# Shaping a minibinder against a VapC ribonuclease

A protein surface that mixes nonpolar and charged side chains poses a double problem: a binder must shield the former from water while leaving the latter paired or solvated. A helix of ribonuclease VapC from Cyanophyceae presented such a surface to a 76-residue minibinder. All structures and outcomes described here were computed, and none was measured.

Target sequence: MVIDTSAIVAILFAEAERETFNQKIANATTRLISAPNLVECSLVIESRKQALGRAELELFVYEAELTVVAFDRLQADLAATAWRTYGKGRHPAGLNFGDCFAYALAKSRDEPLLFKGNDFSQTDITQA

Starting binder: RRPERFDLEEGRRRAIERFVEAEAAAQRLYDAGEISTDDEFQDAVRRAYGDDVDPQQEEIYDALAFVLRERLRRLR

Predicted complex (target, then binder):
């Protein structure tokens, strides 16, 4: 599976989806995060929890054995196509900048995506 | 190491806070010019974290110390 920023934020901020997302990640054999989504996680989490949040994110990535996937040209093309097709202001799915990276990795690897909310539900991505 | 739940229970959170404080202490030594190498930095974190800790604190230390070593290696 590919893990969107929204799922990690839900876990680390103890949101309603935390338990379900923890179980899905624990049961997955493949656990991928796009490198730019890891940066997005850092920005969101450290803005609220400073150095403690940074340490929690680093520990989560280590303990969950997330594979951080480098962003490449294929993913850039897929992300731009995702924006043209599903982007905020262009489509009801309303994908934002960070959503396009998670989409691109999931498409490039033919993997389901773990996400919070409904944005990706109106795309061709399989939900994890 | 894949825990069934990625829990942030109170005891784990306190152990993480202890590591953050130890890292901050090592950073102050580095900024003051008292230490300069990655090995010295890691030793300073160990010293500030302490050796007389419970098993959960030691487990969290081991994980975060490994993560720190890997981050320092990547940033060289």
């Amino acid at each position: 599976m590919v893990i969107d920023t929204s799922a990690i934020v839900a876990i680390l901020f103890a949101e309603a989806e935390r338990e379900t997302f923890n179980q899905k990640i624990a049961n997955a054999t493949t656990r991928l995060i796009s490198a730019p989504n890891l940066v997005e996680c850092s920005l969101v989490i450290e803005s609220r929890k400073q150095a403690l949040g940074r340490a929690e994110l680093e520990l989560f990535v280590y303990e969950a054995e997330l594979t951080v996937v480098a962003f490449d040209r294929l993913q850039a093309d897929l992300a731009a196509t995702a924006w043209r097709t599903y982007g905020k202001g262009r489509h009801p799915a309303g994908l934002n900048f960070g959503d396009c990276f998670a989409y691109a990795l999931a498409k490039s690897r033919d993997e389901p995506l773990l996400f919070k909310g409904n944005d990706f539900s109106q795309t061709d991505i399989t939900q994890a | 190491r894949r825990p069934e739940r990625f829990d942030l229970e109170e005891g784990r959170r306190r152990a993480i806070e202890r590591f953050v404080e130890a890292e901050a202490a090592a950073q102050r030594l580095y900024d003051a010019g008292e230490i300069s190498t990655d090995d010295e930095f890691q030793d300073a974190v160990r010293r500030a974290y302490g050796d007389d800790v419970d098993p959960q604190q030691e487990e969290i230390y081991d994980a975060l110390a490994f993560v720190l070593r890997e981050r320092l290696r990547r940033l060289r």

In the starting model, binder helix 1 lay against target Ala51, Leu52, Glu56 and Leu59, with salt bridges to target Arg54 and Glu63. Binder helix 3 met target Glu58, Leu59 and Tyr62. Each mutant carried substitutions in the binder only and was compared with the running best, initially the starting design.

## The two helices and the N-terminal loop

The first mutant was Arg5Gln/Arg12His/Leu64Gly. Arg5, in the binder's N-terminal loop, had no stable contact, Arg12 formed the salt bridge to target Glu63, and Leu64 packed against target Leu59. Predicted affinity decreased sharply. His12 and Gly64 only grazed those partners, and Gln5 found none. Histidine is shorter than arginine and usually neutral, while glycine has no side chain to pack, so either loss could have been responsible.

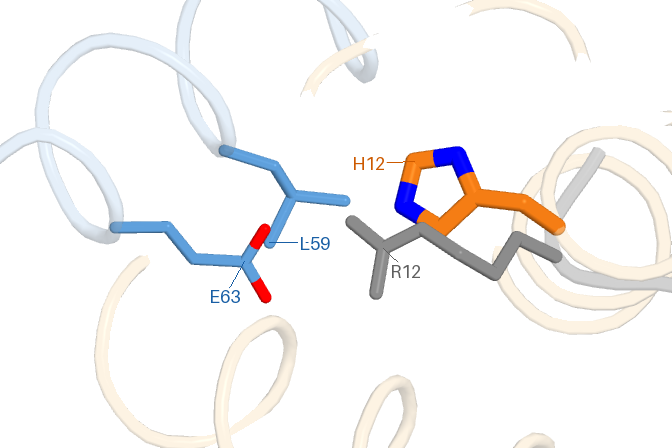
Arg12His near target Leu59 and Glu63, with the old side chain in gray, the new one in orange and target residues in blue. Dashes in these pictures mark polar contacts in a single prediction; some don't hold up in repeat predictions, and the text doesn't count them.

Arg5Leu/Tyr61Gly replaced two residues without stable target contacts. The pair was predicted to boost binding and became the running best. Leu5 packed against target Ala64, while Gly61 made no contact. Elsewhere in the binder loop, Phe6 gained packing on target Ile11 and a hydrogen bond to target Asn22 involving the backbone, and Leu8 reached target Arg18. Recruiting the loop probably enlarged the interface, although neither substitution was tested alone.

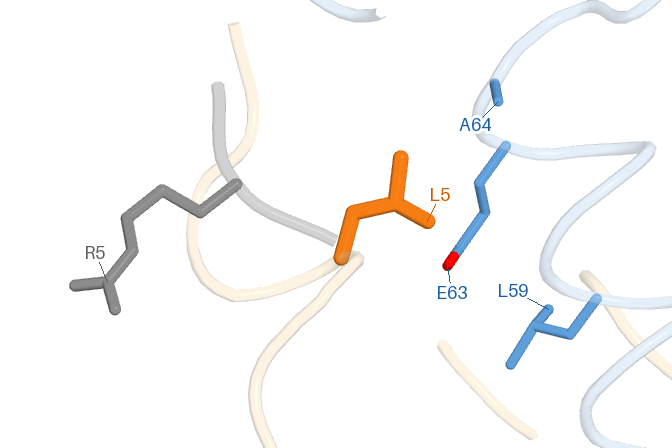
Arg5Leu with target Leu59, Glu63 and Ala64, the old binder laid onto the new pose.

In Glu4Arg/Glu58Gln/Val67Ile, neither binder glutamate had a stable contact, whereas Val67 packed against target Glu58 and Tyr62. This mutant ranked higher, and all three substitutions were carried forward. Ile67, larger by one carbon, also reached target Leu59. Arg4 brushed target Glu63, Gln58 made no contact, and binder Pro3 replaced Leu5 against target Ala64. Fuller packing and less negative charge near an acidic surface were both plausible contributors.

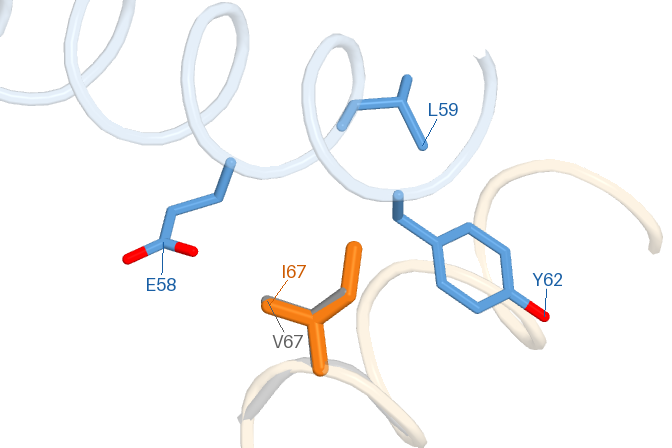
Val67Ile beside target Glu58, Leu59 and Tyr62.

Leu5Met/Ile60Lys altered a leucine that now lacked a stable partner and an isoleucine that rested on target Leu59. The calculation strongly disfavored it and found no reliable bound arrangement. Placing lysine's charge against a leucine was a likely difficulty, though an effect of Met5 could not be excluded.

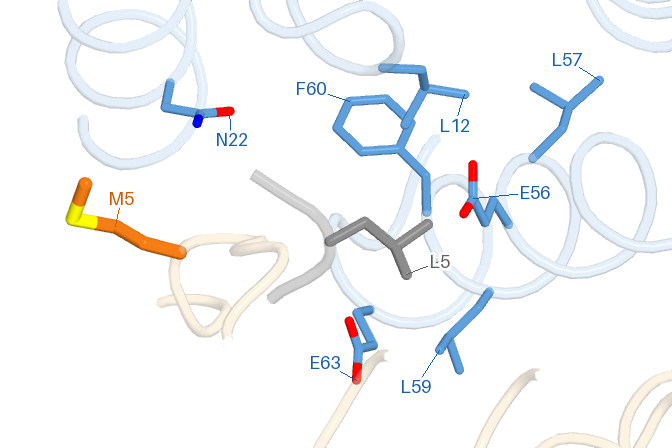
Leu5Met laid onto the earlier design's pose, with target residues including Leu12, Asn22, Phe60 and Glu63.

Ile16Met/Glu23Asn/Phe66Gly involved both helices. Ile16 packed against target Leu52, Glu56 and Leu59, Glu23 paired with target Arg54, and Phe66 lay on target Tyr62. The combination was predicted to impair binding severely, and the binder could not be placed with confidence. A branched side chain, a charge and an aromatic ring had gone together, leaving their separate costs unknown.

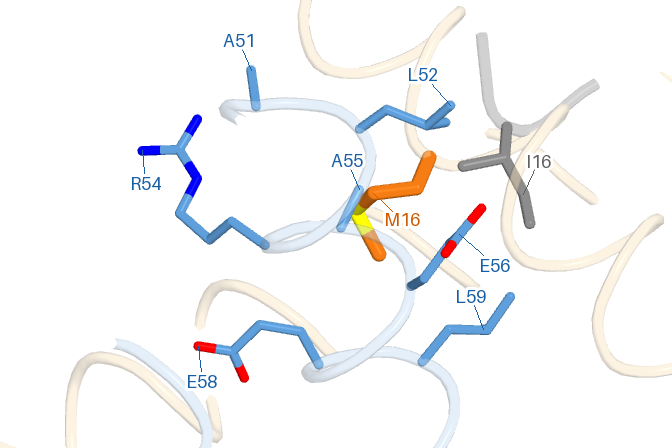
Ile16Met laid onto the earlier design's pose, with target residues including Leu52, Glu56 and Leu59.

Arg12Asn/Ile60Asn put small amides at the positions touching target Glu63 and Leu59, respectively. It ranked far lower. Neither asparagine held a contact, presumably being too short for the first role and too polar for the second. Binder Phe6 gained target Leu59, and Leu8 exchanged target Arg18 for Leu12, but these adjustments evidently did not compensate.

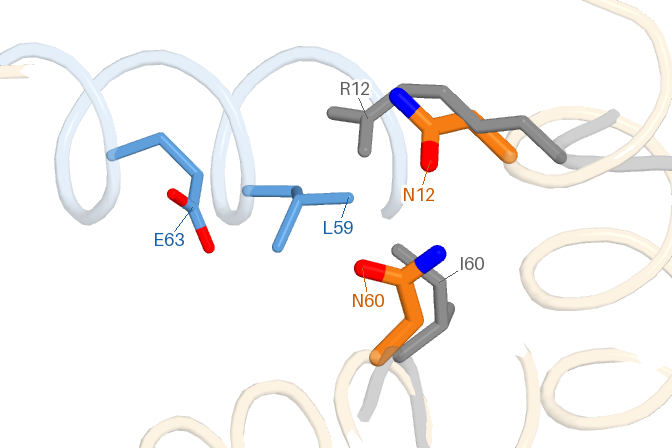
Ile60Asn and Arg12Asn with target Leu59 and Glu63.

## The loop and the contacts around target Glu63 and Tyr62

Before Phe6Asn/Ala63Glu, binder Phe6 packed on target Ile11 and had a backbone hydrogen bond, now with target Arg18, while binder Ala63 touched target Tyr62. Predicted affinity was essentially unchanged, and the running best was retained. Asn6 scarcely reached target Arg18. The new glutamate packed against target Leu59, Tyr62 and Glu63, despite sharing the charge of the last. Its added packing may have offset that repulsion and the missing ring.

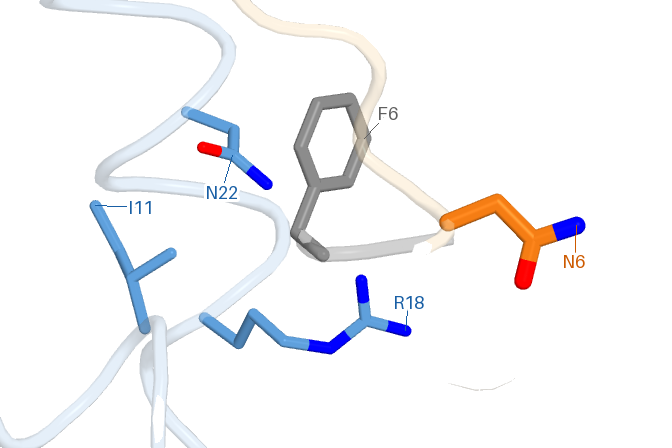
Phe6Asn with target Ile11, Arg18 and Asn22.

Leu8Val/Arg12His shortened the loop residue lying on target Ala14 and Arg18 and replaced the partner of target Glu63. It was predicted to diminish binding. Val8 only skimmed target Arg18 and Glu56, while His12 and binder Phe6 packed on target Leu59. The missing salt bridge was a reasonable suspect, alongside the reduced reach of valine.

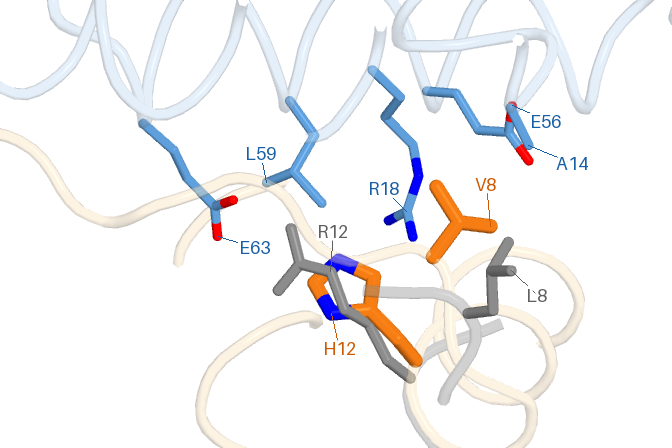
Leu8Val and Arg12His with target Ala14, Arg18, Glu56, Leu59 and Glu63.

Phe66Gln/Ile67Glu made two nonpolar residues polar. Both had touched target Tyr62, and Ile67 also covered target Glu58 and Leu59. The mutant ranked lower. Gln66 hardly met the tyrosine, and Glu67 kept only that contact. Binder Leu8 left target Arg18, while binder Arg1, Phe6 and Ile16 gained target Glu65, Leu59 and Ala55, respectively, the first through a salt bridge. These gains apparently could not replace the nonpolar packing of helix 3.

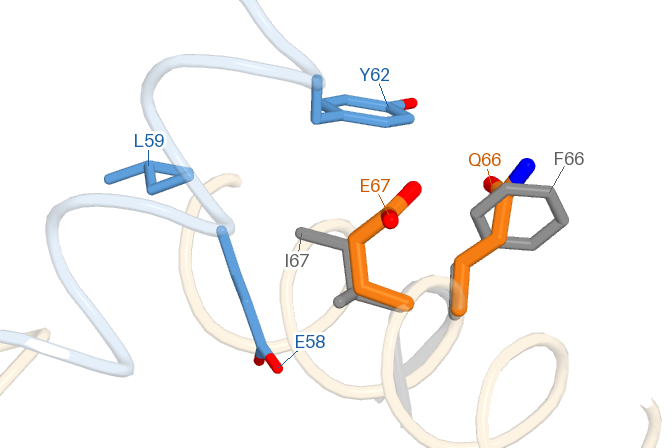
Ile67Glu and Phe66Gln with target Glu58, Leu59 and Tyr62.

Arg4Ile changed a residue that only brushed target Glu63. It ranked about level with the running best and was not kept. Ile4 made the same marginal contact, and binder Leu8 lost target Arg18. Neither the charge at position 4 nor that loop contact seemed to matter much.

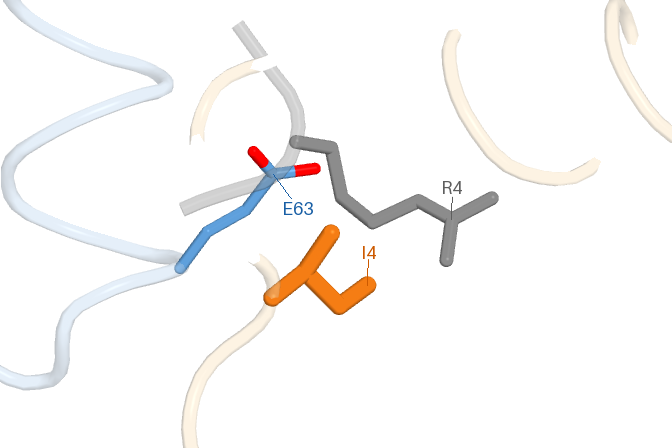
Arg4Ile near target Glu63, the old binder laid onto the new pose.

Pro3Lys/Leu8Lys/Arg71Tyr came next. Pro3 packed on target Ala64 and Leu8 on target Ala14 and Arg18, while Arg71 formed a salt bridge with target Glu58, close to the like charge of target Arg54. Predicted affinity fell steeply. None of the new residues held a contact, and the binder shifted, bringing its Leu5 onto target Glu63 and its Arg12 onto target Leu59. Releasing the loop and a helix 3 charge pair together may have allowed the movement.

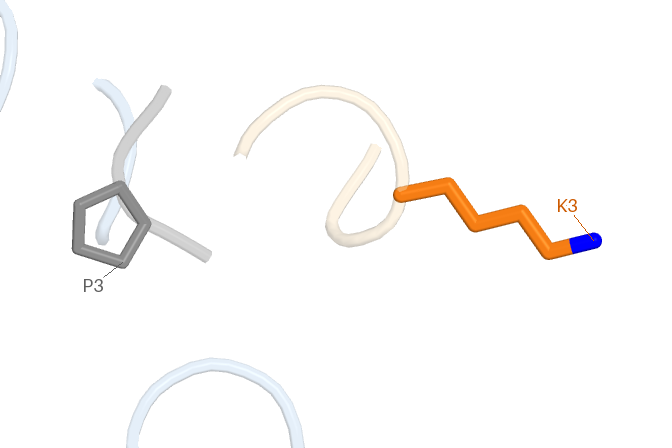
Pro3Lys, the old binder laid onto the new pose, with no target residue close enough to be drawn.

## The helical faces along target Ala51 to Glu63

Arg12His/Ile16Tyr/Arg71Ala replaced the arginines paired with target Glu63 and Glu58, along with the isoleucine among target Leu52, Glu56 and Leu59. It was heavily disfavored by the calculation, which gave no dependable complex. Both ion pairs had been removed, and tyrosine may also have fitted the isoleucine's space poorly.

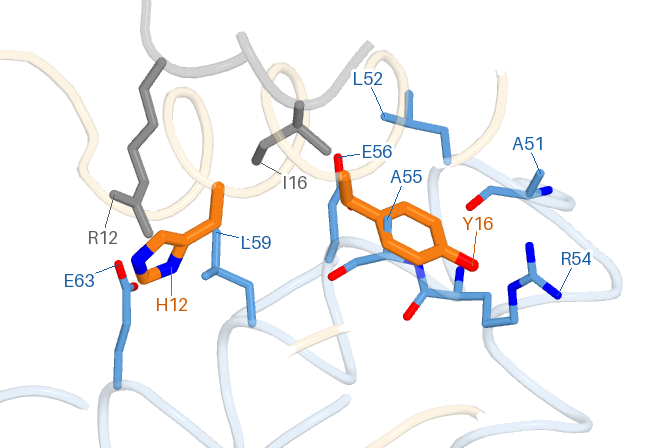
Ile16Tyr and Arg12His laid onto the earlier design's pose, with target residues including Leu52, Glu56, Leu59 and Glu63.

Val20Ser changed just the residue packed against target Ala51. It was predicted to diminish binding greatly, and no convincing docked position remained. Here the effect belonged to one substitution. An alanine lets a neighboring helix approach closely, and valine probably filled that junction in a way that the smaller, polar serine could not.

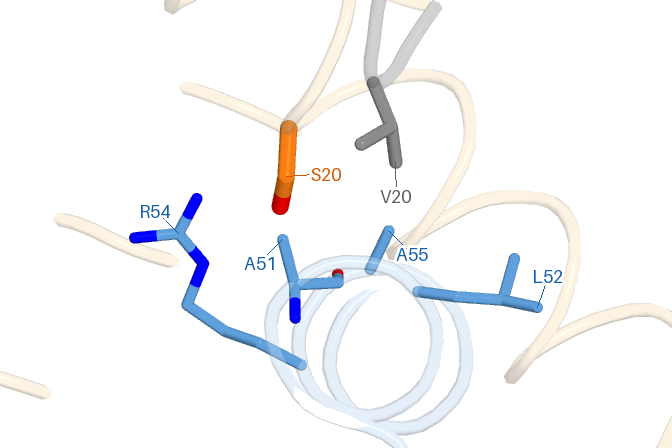
Val20Ser laid onto the earlier design's pose, with target Ala51, Leu52, Arg54 and Ala55.

Arg12Lys/Leu64Lys/Ile67Thr altered the partner of target Glu63 and two residues packed on target Leu59, with Ile67 also touching target Glu58 and Tyr62. The mutant ranked much lower, and its placement was uncertain. Lysine preserved the charge at position 12, so polar groups crowding target Leu59 seemed the likelier cause, though this was not isolated.

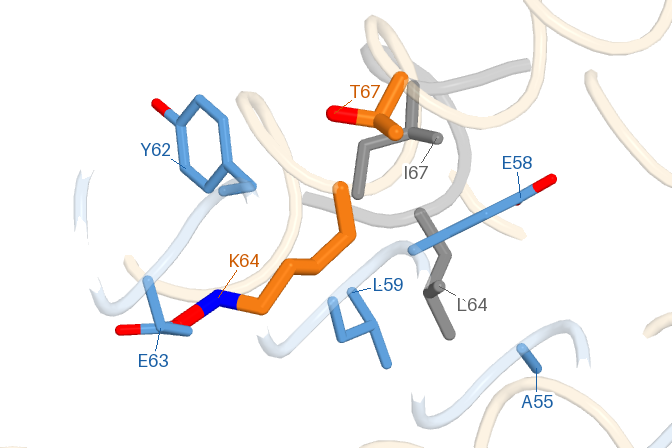
Ile67Thr and Leu64Lys with target Ala55, Glu58, Leu59, Tyr62 and Glu63.

In Arg1Tyr/Glu23Arg, the original Arg1 lightly touched target Glu65, and Glu23 paired with target Arg54. A large decrease in affinity was predicted. Tyr1 hydrogen-bonded to target Asn22 and packed on target Ile25, Ala26, Arg31, Glu63 and Ala64, while Arg23 paired with target Glu58. However, the binder shifted, and its Pro3 and Leu8 lost target Ala64 and Arg18. Charge reversal beside target Arg54 may have displaced it, and plentiful new contacts did not ensure a better rank.

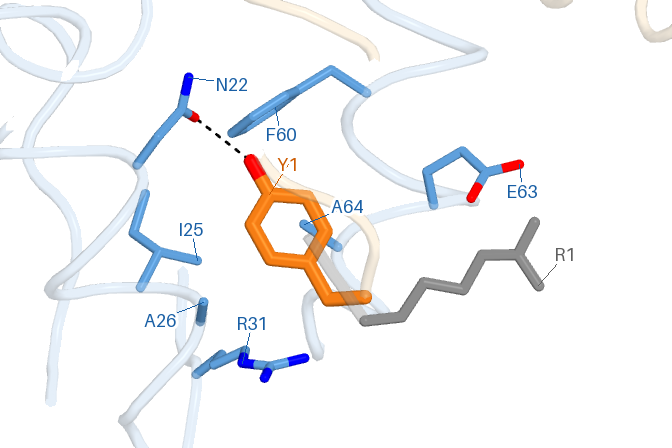
Arg1Tyr with target residues including Asn22, Ile25, Ala26 and Arg31.

## The loop and its neighboring helical contacts

Leu5Ile/Phe6Glu/Ile16Phe changed the unengaged Leu5, the Phe6 touching target Ile11 and Arg18, and the Ile16 touching target Leu52, Glu56 and Leu59. It was predicted to impair binding markedly and yielded no trustworthy arrangement. Phe6 had been replaced before with little net effect, which cast suspicion on the ring at position 16, although the charge of Glu6 might also have hurt.

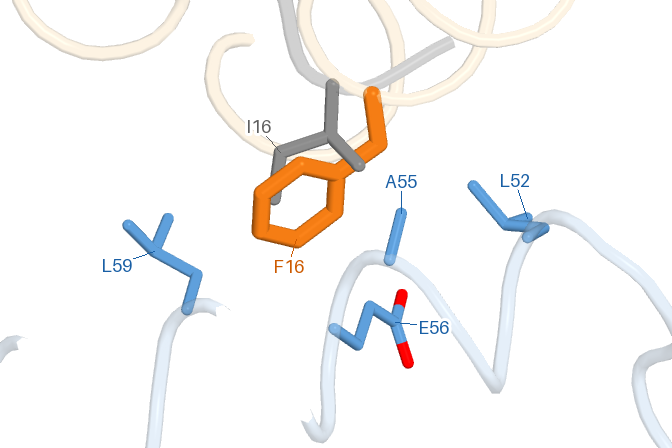
Ile16Phe with target Leu52, Ala55, Glu56 and Leu59.

Glu9Thr replaced a loop residue with no stable target contact. The calculation favored it, and it became the running best. Thr9 made no contact either, but binder Phe6 gained target Leu59 and Glu63, and Leu8 moved from target Arg18 to Glu56. The benefit was presumably indirect, arising from a reshaped loop or reduced repulsion from the acidic target helix.

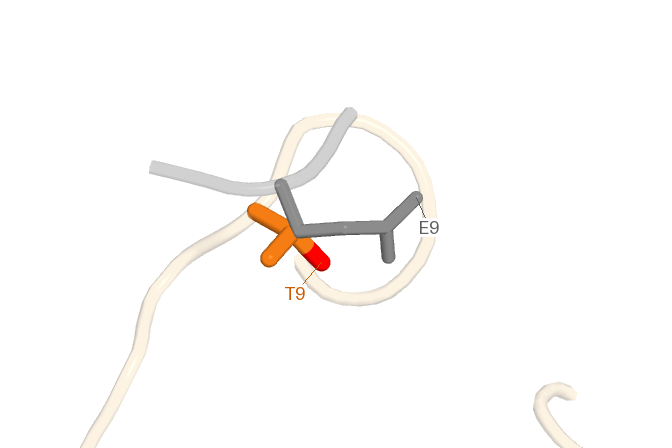
Glu9Thr, with no target residue close enough to be drawn.

Leu5Arg/Thr9Asp/Ile67Val altered Leu5, now packed on target Asn22 and Gln23, the contact-free Thr9, and Ile67, which spanned target Glu58, Leu59 and Tyr62. Predicted affinity decreased, and the running best stood. Arg5 lay against target Glu63, Asp9 made no contact, and Val67 no longer reached target Leu59. Lost packing and the restored negative charge at position 9 could each have contributed.

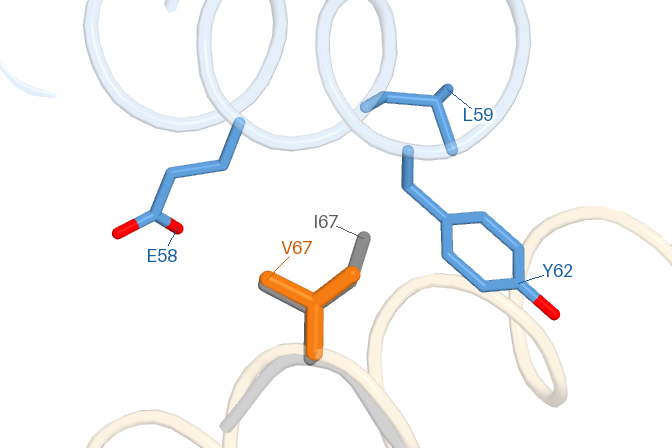
Ile67Val with target Glu58, Leu59 and Tyr62.

## What the target wanted from a binder

The best design overall carried Glu4Arg/Arg5Leu/Glu9Thr/Glu58Gln/Tyr61Gly/Val67Ile. It ranked far higher than the start, and its interface was predicted with confidence.

Final binder: RRPRLFDLTEGRRRAIERFVEAEAAAQRLYDAGEISTDDEFQDAVRRAYGDDVDPQQQEIGDALAFILRERLRRLR

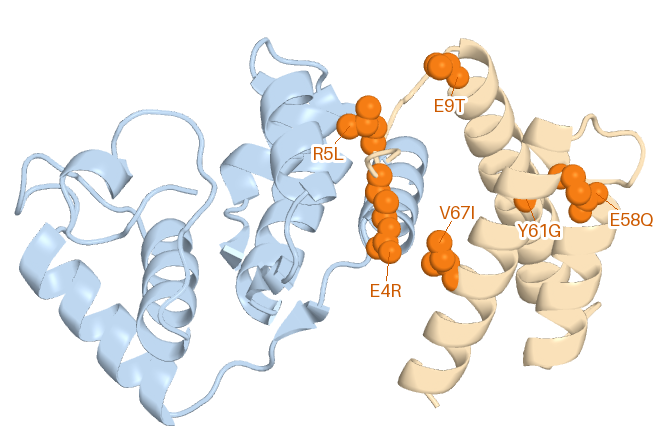
The final complex, with the target in pale blue, the binder in pale orange and side chains that differ from the start as orange spheres.

The predictions favored an aliphatic core: binder Val20 against target Ala51, Ile16 against target Leu52 and Leu59, and Leu64 and Ile67 closing over target Leu59. Binder Phe66 and Ile67 covered target Tyr62, while Arg12 and Arg71 supplied long, positive side chains for target Glu63 and Glu58. In the binder loop, the favored design had nonpolar Leu5 and Leu8, neutral Thr9, and Phe6 against target Leu12, Leu59, Phe60 and Glu63, although loop contacts varied and Phe6 did not appear indispensable.

Only the preferences for valine over serine at binder position 20 and threonine over glutamate at position 9 were isolated. With that caution, the predictions favored avoiding polar residues at binder positions 20, 60, 64, 66 and 67, methionine or aromatic rings at 16, acidic residues at 9, charge reversal at 23, and loss of the arginines at 12 and 71.